Minibinder design against Sjogrens syndrome scleroderma autoantigen 1 from Nitrososphaera sp.

Target sequence (possibly one domain of the protein): MSEESSRFKSAASLLLKGGSLINEACTKCGGVQVKFGGKITCINCGNETGVDLPKPSSPIVQSDLASAATAIEEKITSLAAEIKSESDIGIQKQKIELVQGYLGILERLRFLARQQ

Starting binder, 65 residues: PPYANMSQEEWVEIVSRAIRKAEENRTKEVLEEARRILEEMLENAKTQWHRQASLIGLEAIDQLA

Co-folded model of the target and the binder:
């Protein structure tokens, strides 16, 4: 009872930190799985499975976060140039709001990279 | 729409959306709405998997409150 409650509390905390529920049941017990930090953990039995397990010899590049960050940086640069030349204050405001959104995404991506 | 016919993917989507909405707007009204949705899902859960997913969602709402 209390162990199950503790596991539910831990799973909920992970979801609030950016974890995701997995729509597939645990292959060992059929319980709910939570993905966080590149691991899938079953809340029912505690089984852990690596989604993108870091193998020392693996050629798989974990650059998806880096590629997203680079793309966002390029968008921010382009929008900043557009903002500089934009004469319509309404359109300029929209572009500034978009830049603020992209900066937020970039900060989240950099935060996730540090949590590795 | 009856919960009895929802897939596990649809169930996860609803739980996740309720949590995200509560994270974005932590007012009493939004937290209570999210809790109500998850409690209804728990009452209609047809498997232990669906029950556990709903319970984890409810715990997340409690942690936001």
């Amino acid at each position: 009872m209390s162990e199950e409650s503790s596991r539910f509390k831990s799973a909920a905390s992970l979801l609030l930190k950016g974890g995701s529920l997995i729509n597939e049941a645990c292959t060992k017990c059929g319980g709910v799985q939570v993905k966080f930090g590149g691991k899938i953990t079953c809340i029912n039995c505690g089984n852990e499975t690596g989604v993108d397990l870091p193998k020392p010899s693996s050629p798989i590049v974990q650059s998806d976060l880096a590629s997203a960050a680079t793309a966002i940086e390029e968008k921010i640069t382009s929008l900043a140039a557009e903002i500089k030349s934009e004469s319509d204050i309404g359109i300029q405001k929209q572009k500034i709001e978009l830049v603020q959104g992209y900066l937020g995404i970039l900060e989240r991506l950099r935060f996730l990279a540090r949590q590795q | 729409p009856p919960y009895a016919n929802m897939s596990q993917e649809e169930w996860v989507e609803i739980v996740s959306r309720a949590i995200r909405k509560a994270e974005e707007n932590r007012t009493k009204e939004v937290l209570e709405e999210a809790r109500r949705i998850l409690e209804e899902m728990l009452e209609n859960a047809k498997t232990q998997w669906h029950r556990q997913a709903s319970l984890i969602g409810l715990e997340a709402i409690d942690q936001l409150a």

In the starting model, binder helix 3 lay across a largely hydrophobic target surface formed by Phe8, Ala11, Ala12, Leu16, Val32 and Ile43. Binder helix 1 met target Leu16 and the loop carrying Leu21 and Asn23. All structures and outcomes here were computed, and none was measured in an assay. Every substitution was made in the binder, on the best design at the time, called the current lead.

Round 1 changed glutamate 9 to tyrosine, glutamine 48 to leucine and leucine 55 to phenylalanine. Glu9 had rested on target Asn23, Gln48 had grazed target Glu4, and Leu55 had lain against target Phe8. The variant was predicted to bind about as tightly as the current lead, which stayed. Both aromatic rings kept their predecessors' partners and Leu48 only brushed the target, so the added hydrophobic surface probably found little to bury.

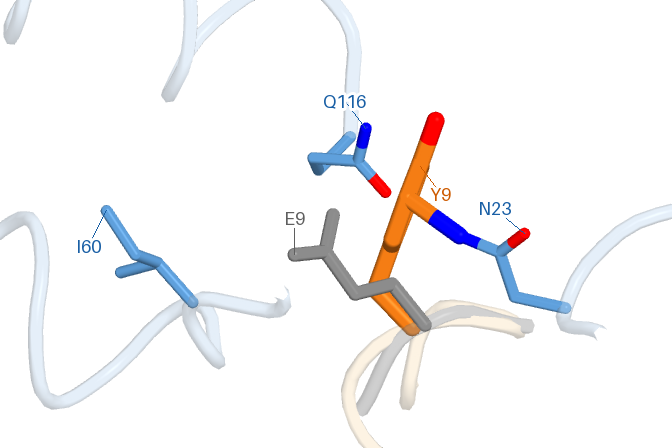
Glutamate 9 to tyrosine near target Asn23, Ile60 and Gln116, with the old binder laid onto the new pose, the old side chain gray, the new one orange and target residues blue. Dashes in these pictures mark polar contacts in a single prediction; the description keeps to bonds found in a majority of the models.

Round 2 changed valine 12 to phenylalanine, isoleucine 56 to leucine and alanine 60 to valine. Val12 had touched target Leu21 and Asn23, Ile56 target Phe8, Ala11, Val32 and Ile43, and Ala60 target Ala12 and Leu16. With these present, the binder's modelled hold loosened, and they were dropped. Phe12 added target Ile22 and Val60 added target Leu15, but Leu56 moved toward target Ala12 and Leu15, leaving Phe8, Val32 and Ile43. Losing that hydrophobic fit was one plausible cause.

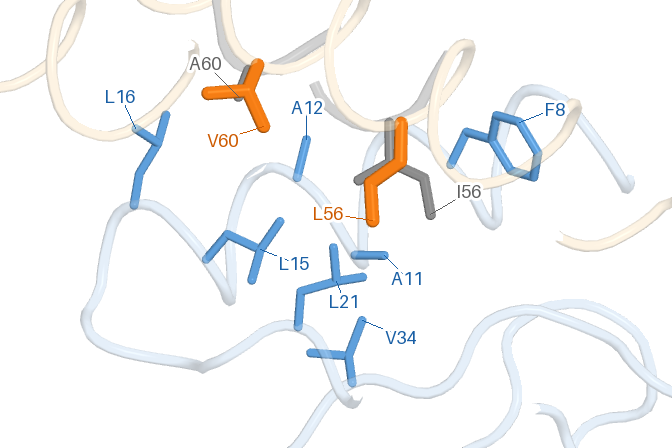
Isoleucine 56 to leucine and alanine 60 to valine, with target Phe8, Ala11, Ala12, Leu15 and Leu16.

Round 3 changed glutamate 23, which leaned on target Leu16, to methionine. Binding was expected to be comparable, and the current lead stayed. Met23 touched the same leucine, apparently doing no more than the aliphatic stem of glutamate had.

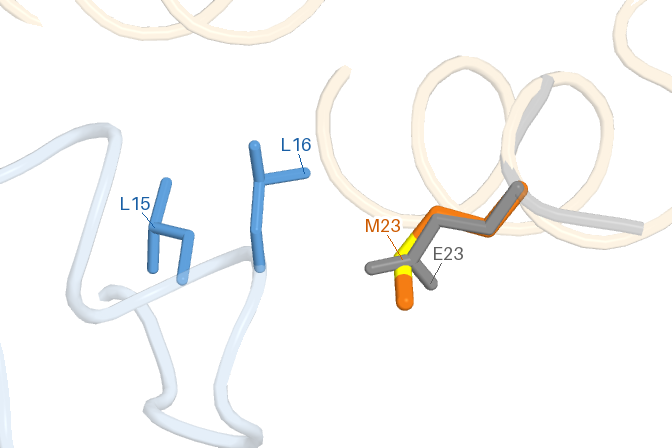
Glutamate 23 to methionine beside target Leu15 and Leu16.

Round 4 changed isoleucine 19 to aspartate, leucine 55 to isoleucine, alanine 60 to glutamine and glutamine 63 to isoleucine. Ile19 had skimmed target Leu15 and Leu16, Leu55 had met target Phe8, and Ala60 target Ala12 and Leu16. Gln63 had touched target Leu16 and hydrogen-bonded to the backbone of target Lys9. Computed binding was far weaker, and the set was discarded. No reliable pose emerged. A charge beside the target's leucines and a long side chain at position 60 were both suspects.

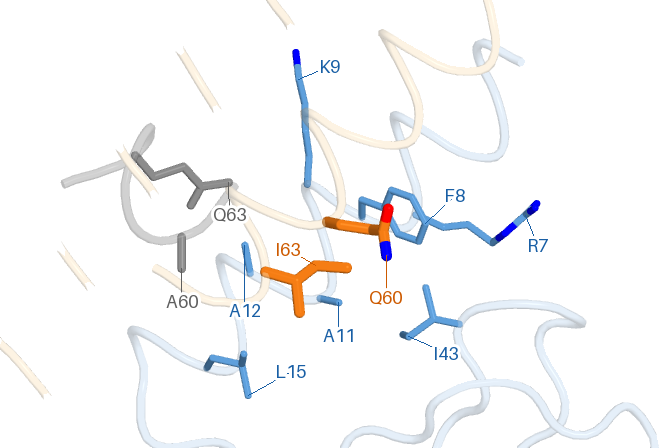
Glutamine 63 to isoleucine and alanine 60 to glutamine, laid onto the earlier pose near target Lys9, Ala12 and Leu15.

Round 5 changed glutamate 23, the neighbor of target Leu16, to lysine. The predicted outcome was essentially no change, so Glu23 stayed. Lys23 kept the contact and added a hydrogen bond to that leucine's backbone. Tolerance of either charge, or none, suggested a partly exposed position.

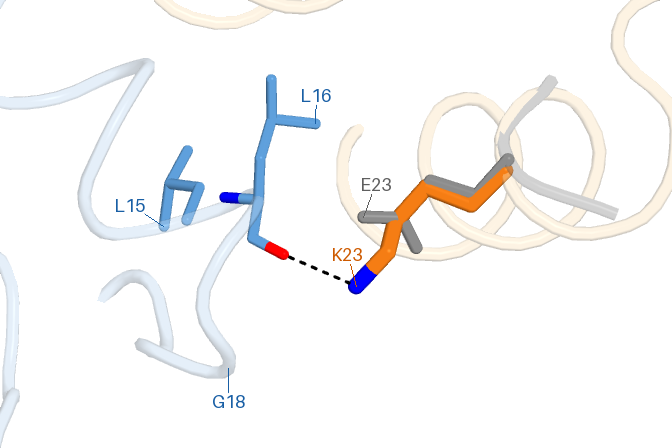
Glutamate 23 to lysine with target Leu15, Leu16 and Gly18.

Round 6 changed glutamine 8 to asparagine, glutamate 23 to methionine and glutamine 63 to methionine. The glutamines had bonded to the backbone of target Asn23 and Lys9 respectively, and Glu23 and Gln63 had touched target Leu16. This variant was predicted to bind about as well as the current lead and was not kept. Asn8 preserved its hydrogen bond. Met63 spread over target Lys9, Ala12, Ser13 and Leu16, perhaps making up in packing for the bond it lost.

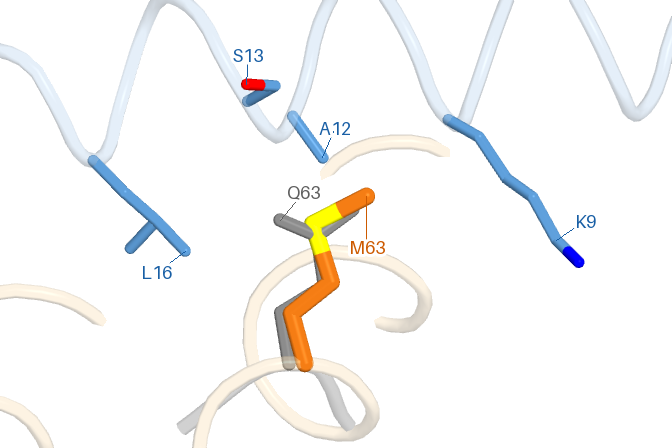
Glutamine 63 to methionine with target Lys9, Ala12, Ser13 and Leu16.

Round 7 changed alanine 60, seated against target Ala12 and Leu16, to isoleucine. The predicted hold loosened sharply, and alanine was retained. The complex could not be modelled with confidence. The helices probably approached too closely here for a branched side chain, a reading that also fitted the valine and glutamine variants.

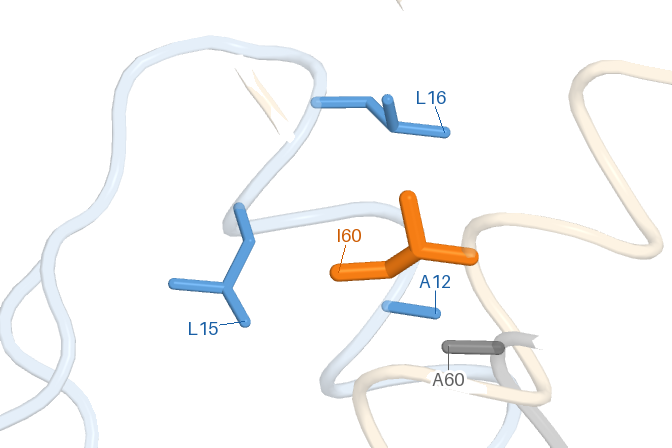
Alanine 60 to isoleucine with target Ala12, Leu15 and Leu16.

Round 8 changed glutamine 52 to tyrosine, glutamine 63 to leucine and leucine 64 to phenylalanine. Gln52 had lain against target Phe8 and hydrogen-bonded to target Asn44 and the backbone of target Val32. Gln63 had bonded to the target Lys9 backbone and, like Leu64, touched target Leu16. Binding was expected to be much poorer, and the set was rejected. Leu63 and Phe64 still reached target Leu16, while Tyr52 traded its original hydrogen bonds for one to target Glu4. Since position 63 had already lost its bond without penalty, suspicion fell mainly on position 52, where an amide can both donate and accept.

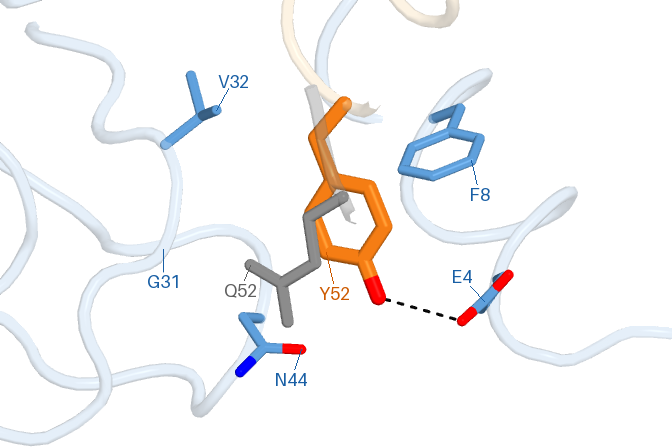
Glutamine 52 to tyrosine with target Glu4, Phe8, Val32 and Asn44.

Round 9 changed glutamine 8 to tyrosine, tryptophan 49 to phenylalanine and alanine 60 to isoleucine. Gln8 had bonded to the target Asn23 backbone, Trp49 had covered target Asn23, Ala25 and Val32, and Ala60 had faced target Ala12 and Leu16. The calculation gave far weaker binding, and nothing was carried forward. No dependable pose was found. Ile60 had done as much alone, so little could be learned about the other substitutions.

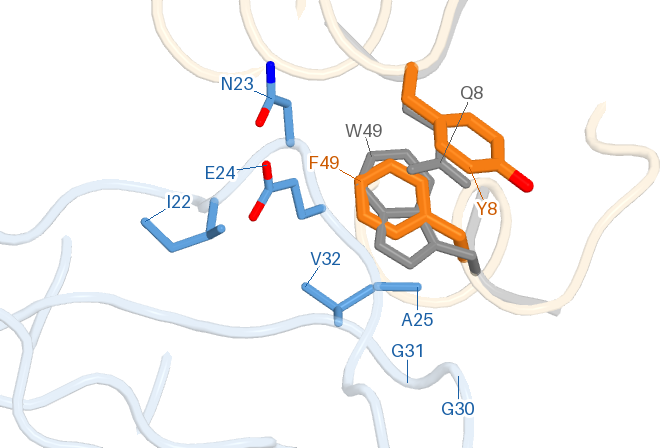
Tryptophan 49 to phenylalanine and glutamine 8 to tyrosine, laid onto the earlier pose near target Asn23, Ala25 and Val32.

Round 10 changed glutamine 8 to glutamate, valine 15 to phenylalanine, glutamate 23 to phenylalanine and tryptophan 49 to methionine. The old residues had met, in order, target Asn23, Leu21, Leu16 and the patch around Ala25 and Val32. The predicted outcome was a large loss, and the current lead stayed. Without a trustworthy pose, crowding by the new rings could not be told apart from loss of the broad tryptophan face.

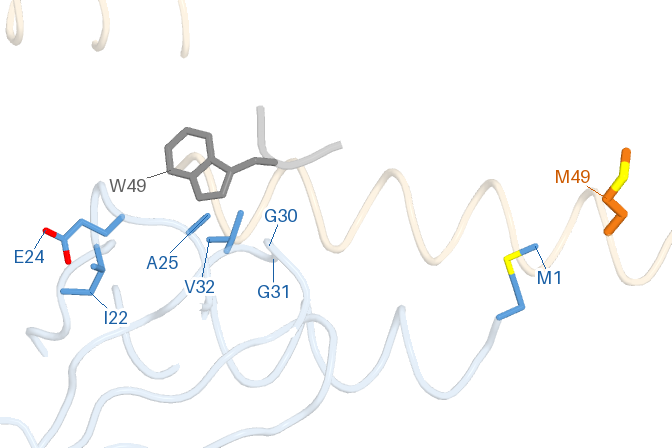
Tryptophan 49 to methionine, laid onto the earlier pose near target Ala25, Gly31 and Val32.

Round 11 changed alanine 53, which only just reached target Val32, to leucine. The variant was predicted to bind more tightly and became the current lead. Leu53 packed against target Leu21 and Val32, probably filling a hydrophobic gap that a methyl group had left open. Binder Arg51 also gained a salt bridge to target Glu4.

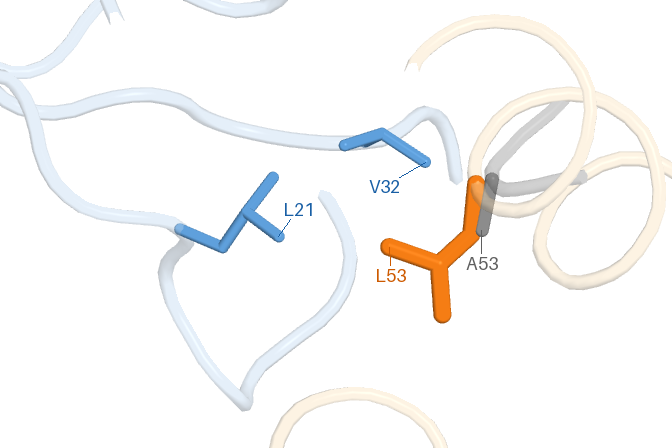
Alanine 53 to leucine with target Leu21 and Val32.

Round 12 changed glutamate 9 to aspartate, valine 15 to isoleucine, arginine 51 to lysine and leucine 55 to isoleucine. Their target partners had been Asn23, Leu21, Glu4 and Phe8 respectively. The modelled grip held about level, and the set was not adopted. Asp9 hydrogen-bonded to target Asn23, both isoleucines kept the old partners, and Lys51 lost the salt bridge. That bridge was either worth little or offset by the other changes.

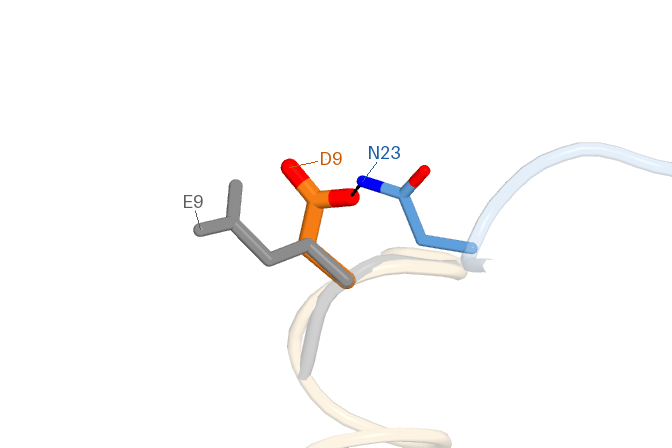
Glutamate 9 to aspartate at target Asn23, with the old binder laid onto the new pose.

Round 13 changed serine 16 to tryptophan, glutamine 48 to serine and glutamate 59 to valine. Ser16 had grazed target Leu21 and Gln48 target Asn44, while Glu59 had touched target Ala12 and formed a salt bridge with target Lys9. Binding was expected to be poorer, and the substitutions were dropped. Trp16 reached target Leu15, Ser48 made no stable contact, and Val59 lay on target Phe8, Lys9 and Ala12. The lost charge pair or the bulky tryptophan may have outweighed the new packing.

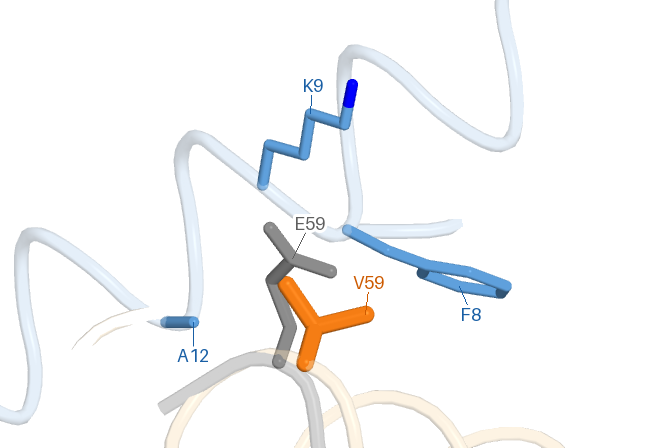
Glutamate 59 to valine with target Phe8, Lys9 and Ala12.

Round 14 changed glutamate 9 to lysine, glutamate 23 to methionine and glutamine 48 to glutamate. These had touched target Asn23, Leu16 and, faintly, Asn44. Computed binding was tighter, and all three entered the current lead. Lys9 and Met23 of the binder kept the same partners, while Glu48 sat near the like charge of target Glu4. The contacts did not explain the gain, and Met23 alone had earlier been neutral.

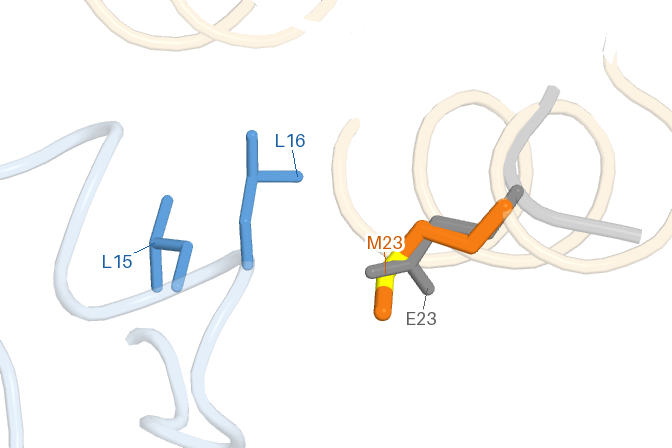
Glutamate 23 to methionine with target Leu15 and Leu16.

Round 15 changed tryptophan 49, then covering target Ala25, Gly31 and Val32, to phenylalanine. The predicted outcome was a loss, so tryptophan stayed. Phe49 kept those partners and added target Glu24, but the smaller ring probably buried less of the loop. That reading also fitted the earlier variants lacking Trp49.

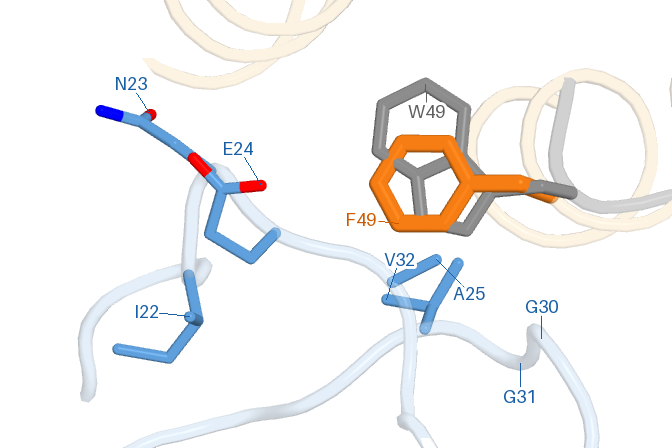
Tryptophan 49 to phenylalanine with target Glu24, Ala25, Gly31 and Val32.

Round 16 changed lysine 9 to methionine, serine 16 to threonine, alanine 18 to leucine and leucine 64 to isoleucine. Binder Lys9 had touched target Asn23, Ser16 had skimmed target Leu21, Ala18 had lacked a stable partner, and Leu64 had met target Leu16. The variant was predicted to bind more tightly and took over as the current lead. Met9, Thr16 and Ile64 kept the old partners, and Leu18 lightly touched target Leu65, Leu109 and Leu112. The pose shifted, with binder Tyr3 gaining target Lys95 and Leu98 and binder Met6 gaining target Ile72. Better seating against the target's C-terminal helices was a possible reason, though no single substitution could be credited.

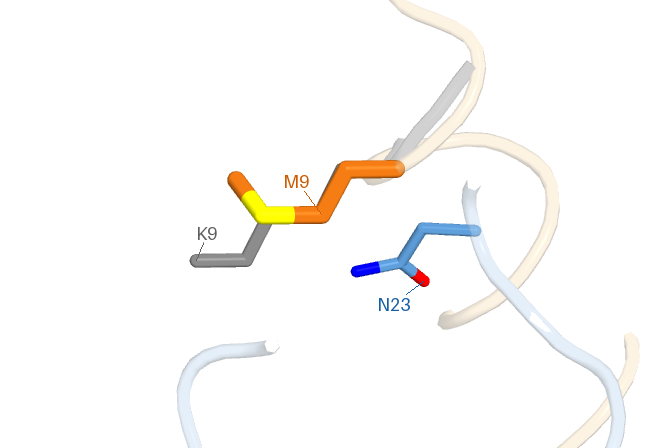
Lysine 9 to methionine at target Asn23, with the old binder laid onto the new pose.

Round 17 changed threonine 16 to serine, methionine 23 to glutamine and asparagine 25 to aspartate. Thr16 had brushed target Leu21, Met23 had rested on target Leu16, and Asn25 had hydrogen-bonded to the backbone of target Gln116. The modelled hold loosened greatly, and the set was discarded. Ser16 and Gln23 kept their partners, Gln23 adding a backbone hydrogen bond, but Asp25 only grazed target Gln115. Binder Met6 also lost target Ile72 and its bond to target Tyr102. Aspartate lacks asparagine's donor group, which may have released the target's tail.

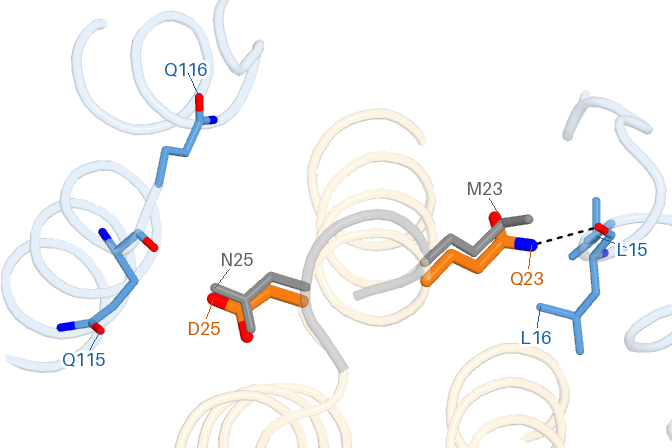
Methionine 23 to glutamine and asparagine 25 to aspartate, with target Leu15, Leu16, Gln115 and Gln116.

Round 18 changed glutamine 63 to tryptophan. Gln63 had touched target Ala12 and bonded to the backbone of target Lys9 and Ser13. Binding was expected to be comparable, and glutamine stayed. Trp63 gave up those bonds and lay on target Leu16, suggesting again that packing could stand in for them.

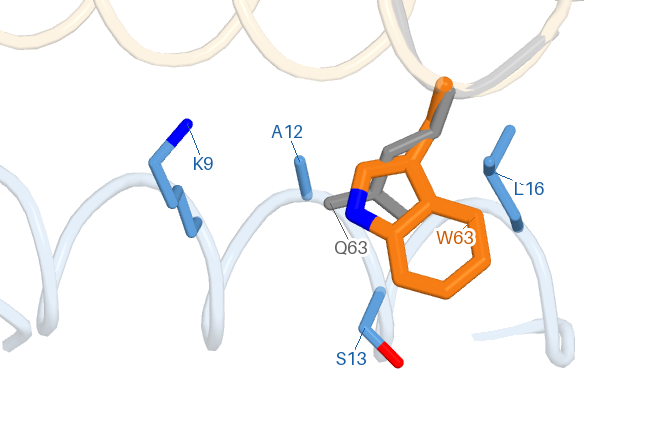
Glutamine 63 to tryptophan with target Lys9, Ala12, Ser13 and Leu16.

Round 19 changed isoleucine 37, in binder helix 2 against target Ile105, Arg108 and Leu109, to methionine. Computed binding was weaker, and isoleucine was kept. Met37 lost target Ile105, and binder Tyr3 slipped off target Lys95 and Leu98. The compact, branched side chain probably fitted this helix face better than a flexible one.

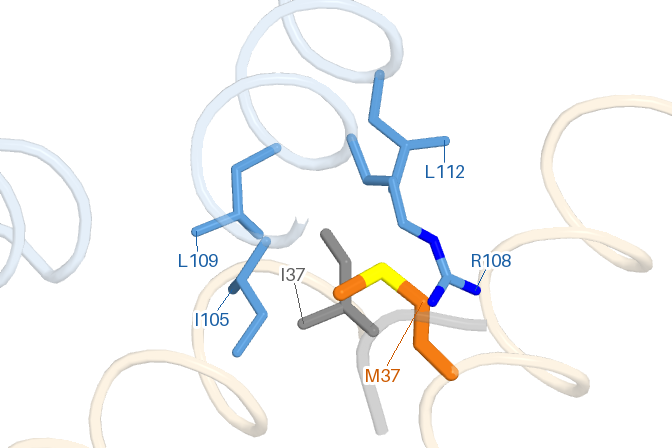
Isoleucine 37 to methionine with target Ile105, Arg108, Leu109 and Leu112.

The best design came from round 16. It had a confidently modelled interface and was predicted to bind far better than the start, carrying Met9, Thr16, Leu18, Met23, Glu48, Leu53 and Ile64.

Final binder: PPYANMSQMEWVEIVTRLIRKAMENRTKEVLEEARRILEEMLENAKTEWHRQLSLIGLEAIDQIA

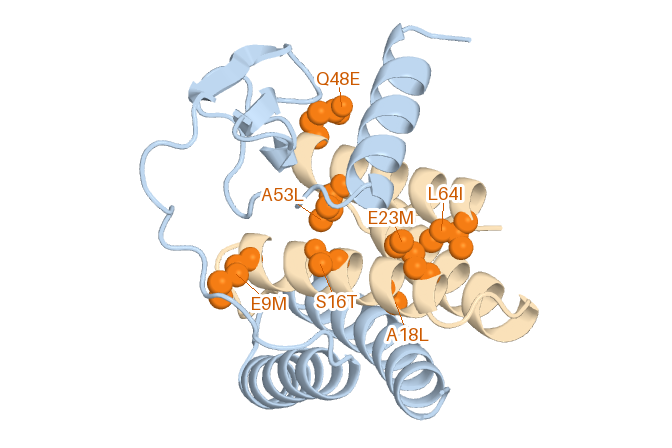
The whole final complex, with the target pale blue, the binder pale orange and side chains that differ from the start as orange spheres.

Overall, the predictions favored a closely fitted helix 3. Single substitutions supported a large aromatic at binder position 49 over target Ala25 and Val32, leucine at 53 by target Leu21, and a very small residue at 60 against target Ala12. Combined substitutions pointed less firmly to glutamine at 52 for target Val32 and Asn44, isoleucine at 56 for target Phe8 and Ile43, and glutamate at 59 for target Lys9. Toward the target's C-terminus, the predictions favored isoleucine at binder position 37 and, tentatively, asparagine at 25. Binder positions 9, 23, 55 and 63 accepted varied side chains. The changes to avoid were bulk at 60, a smaller ring at 49, methionine at 37 and, probably, removal of the amides at 25 and 52.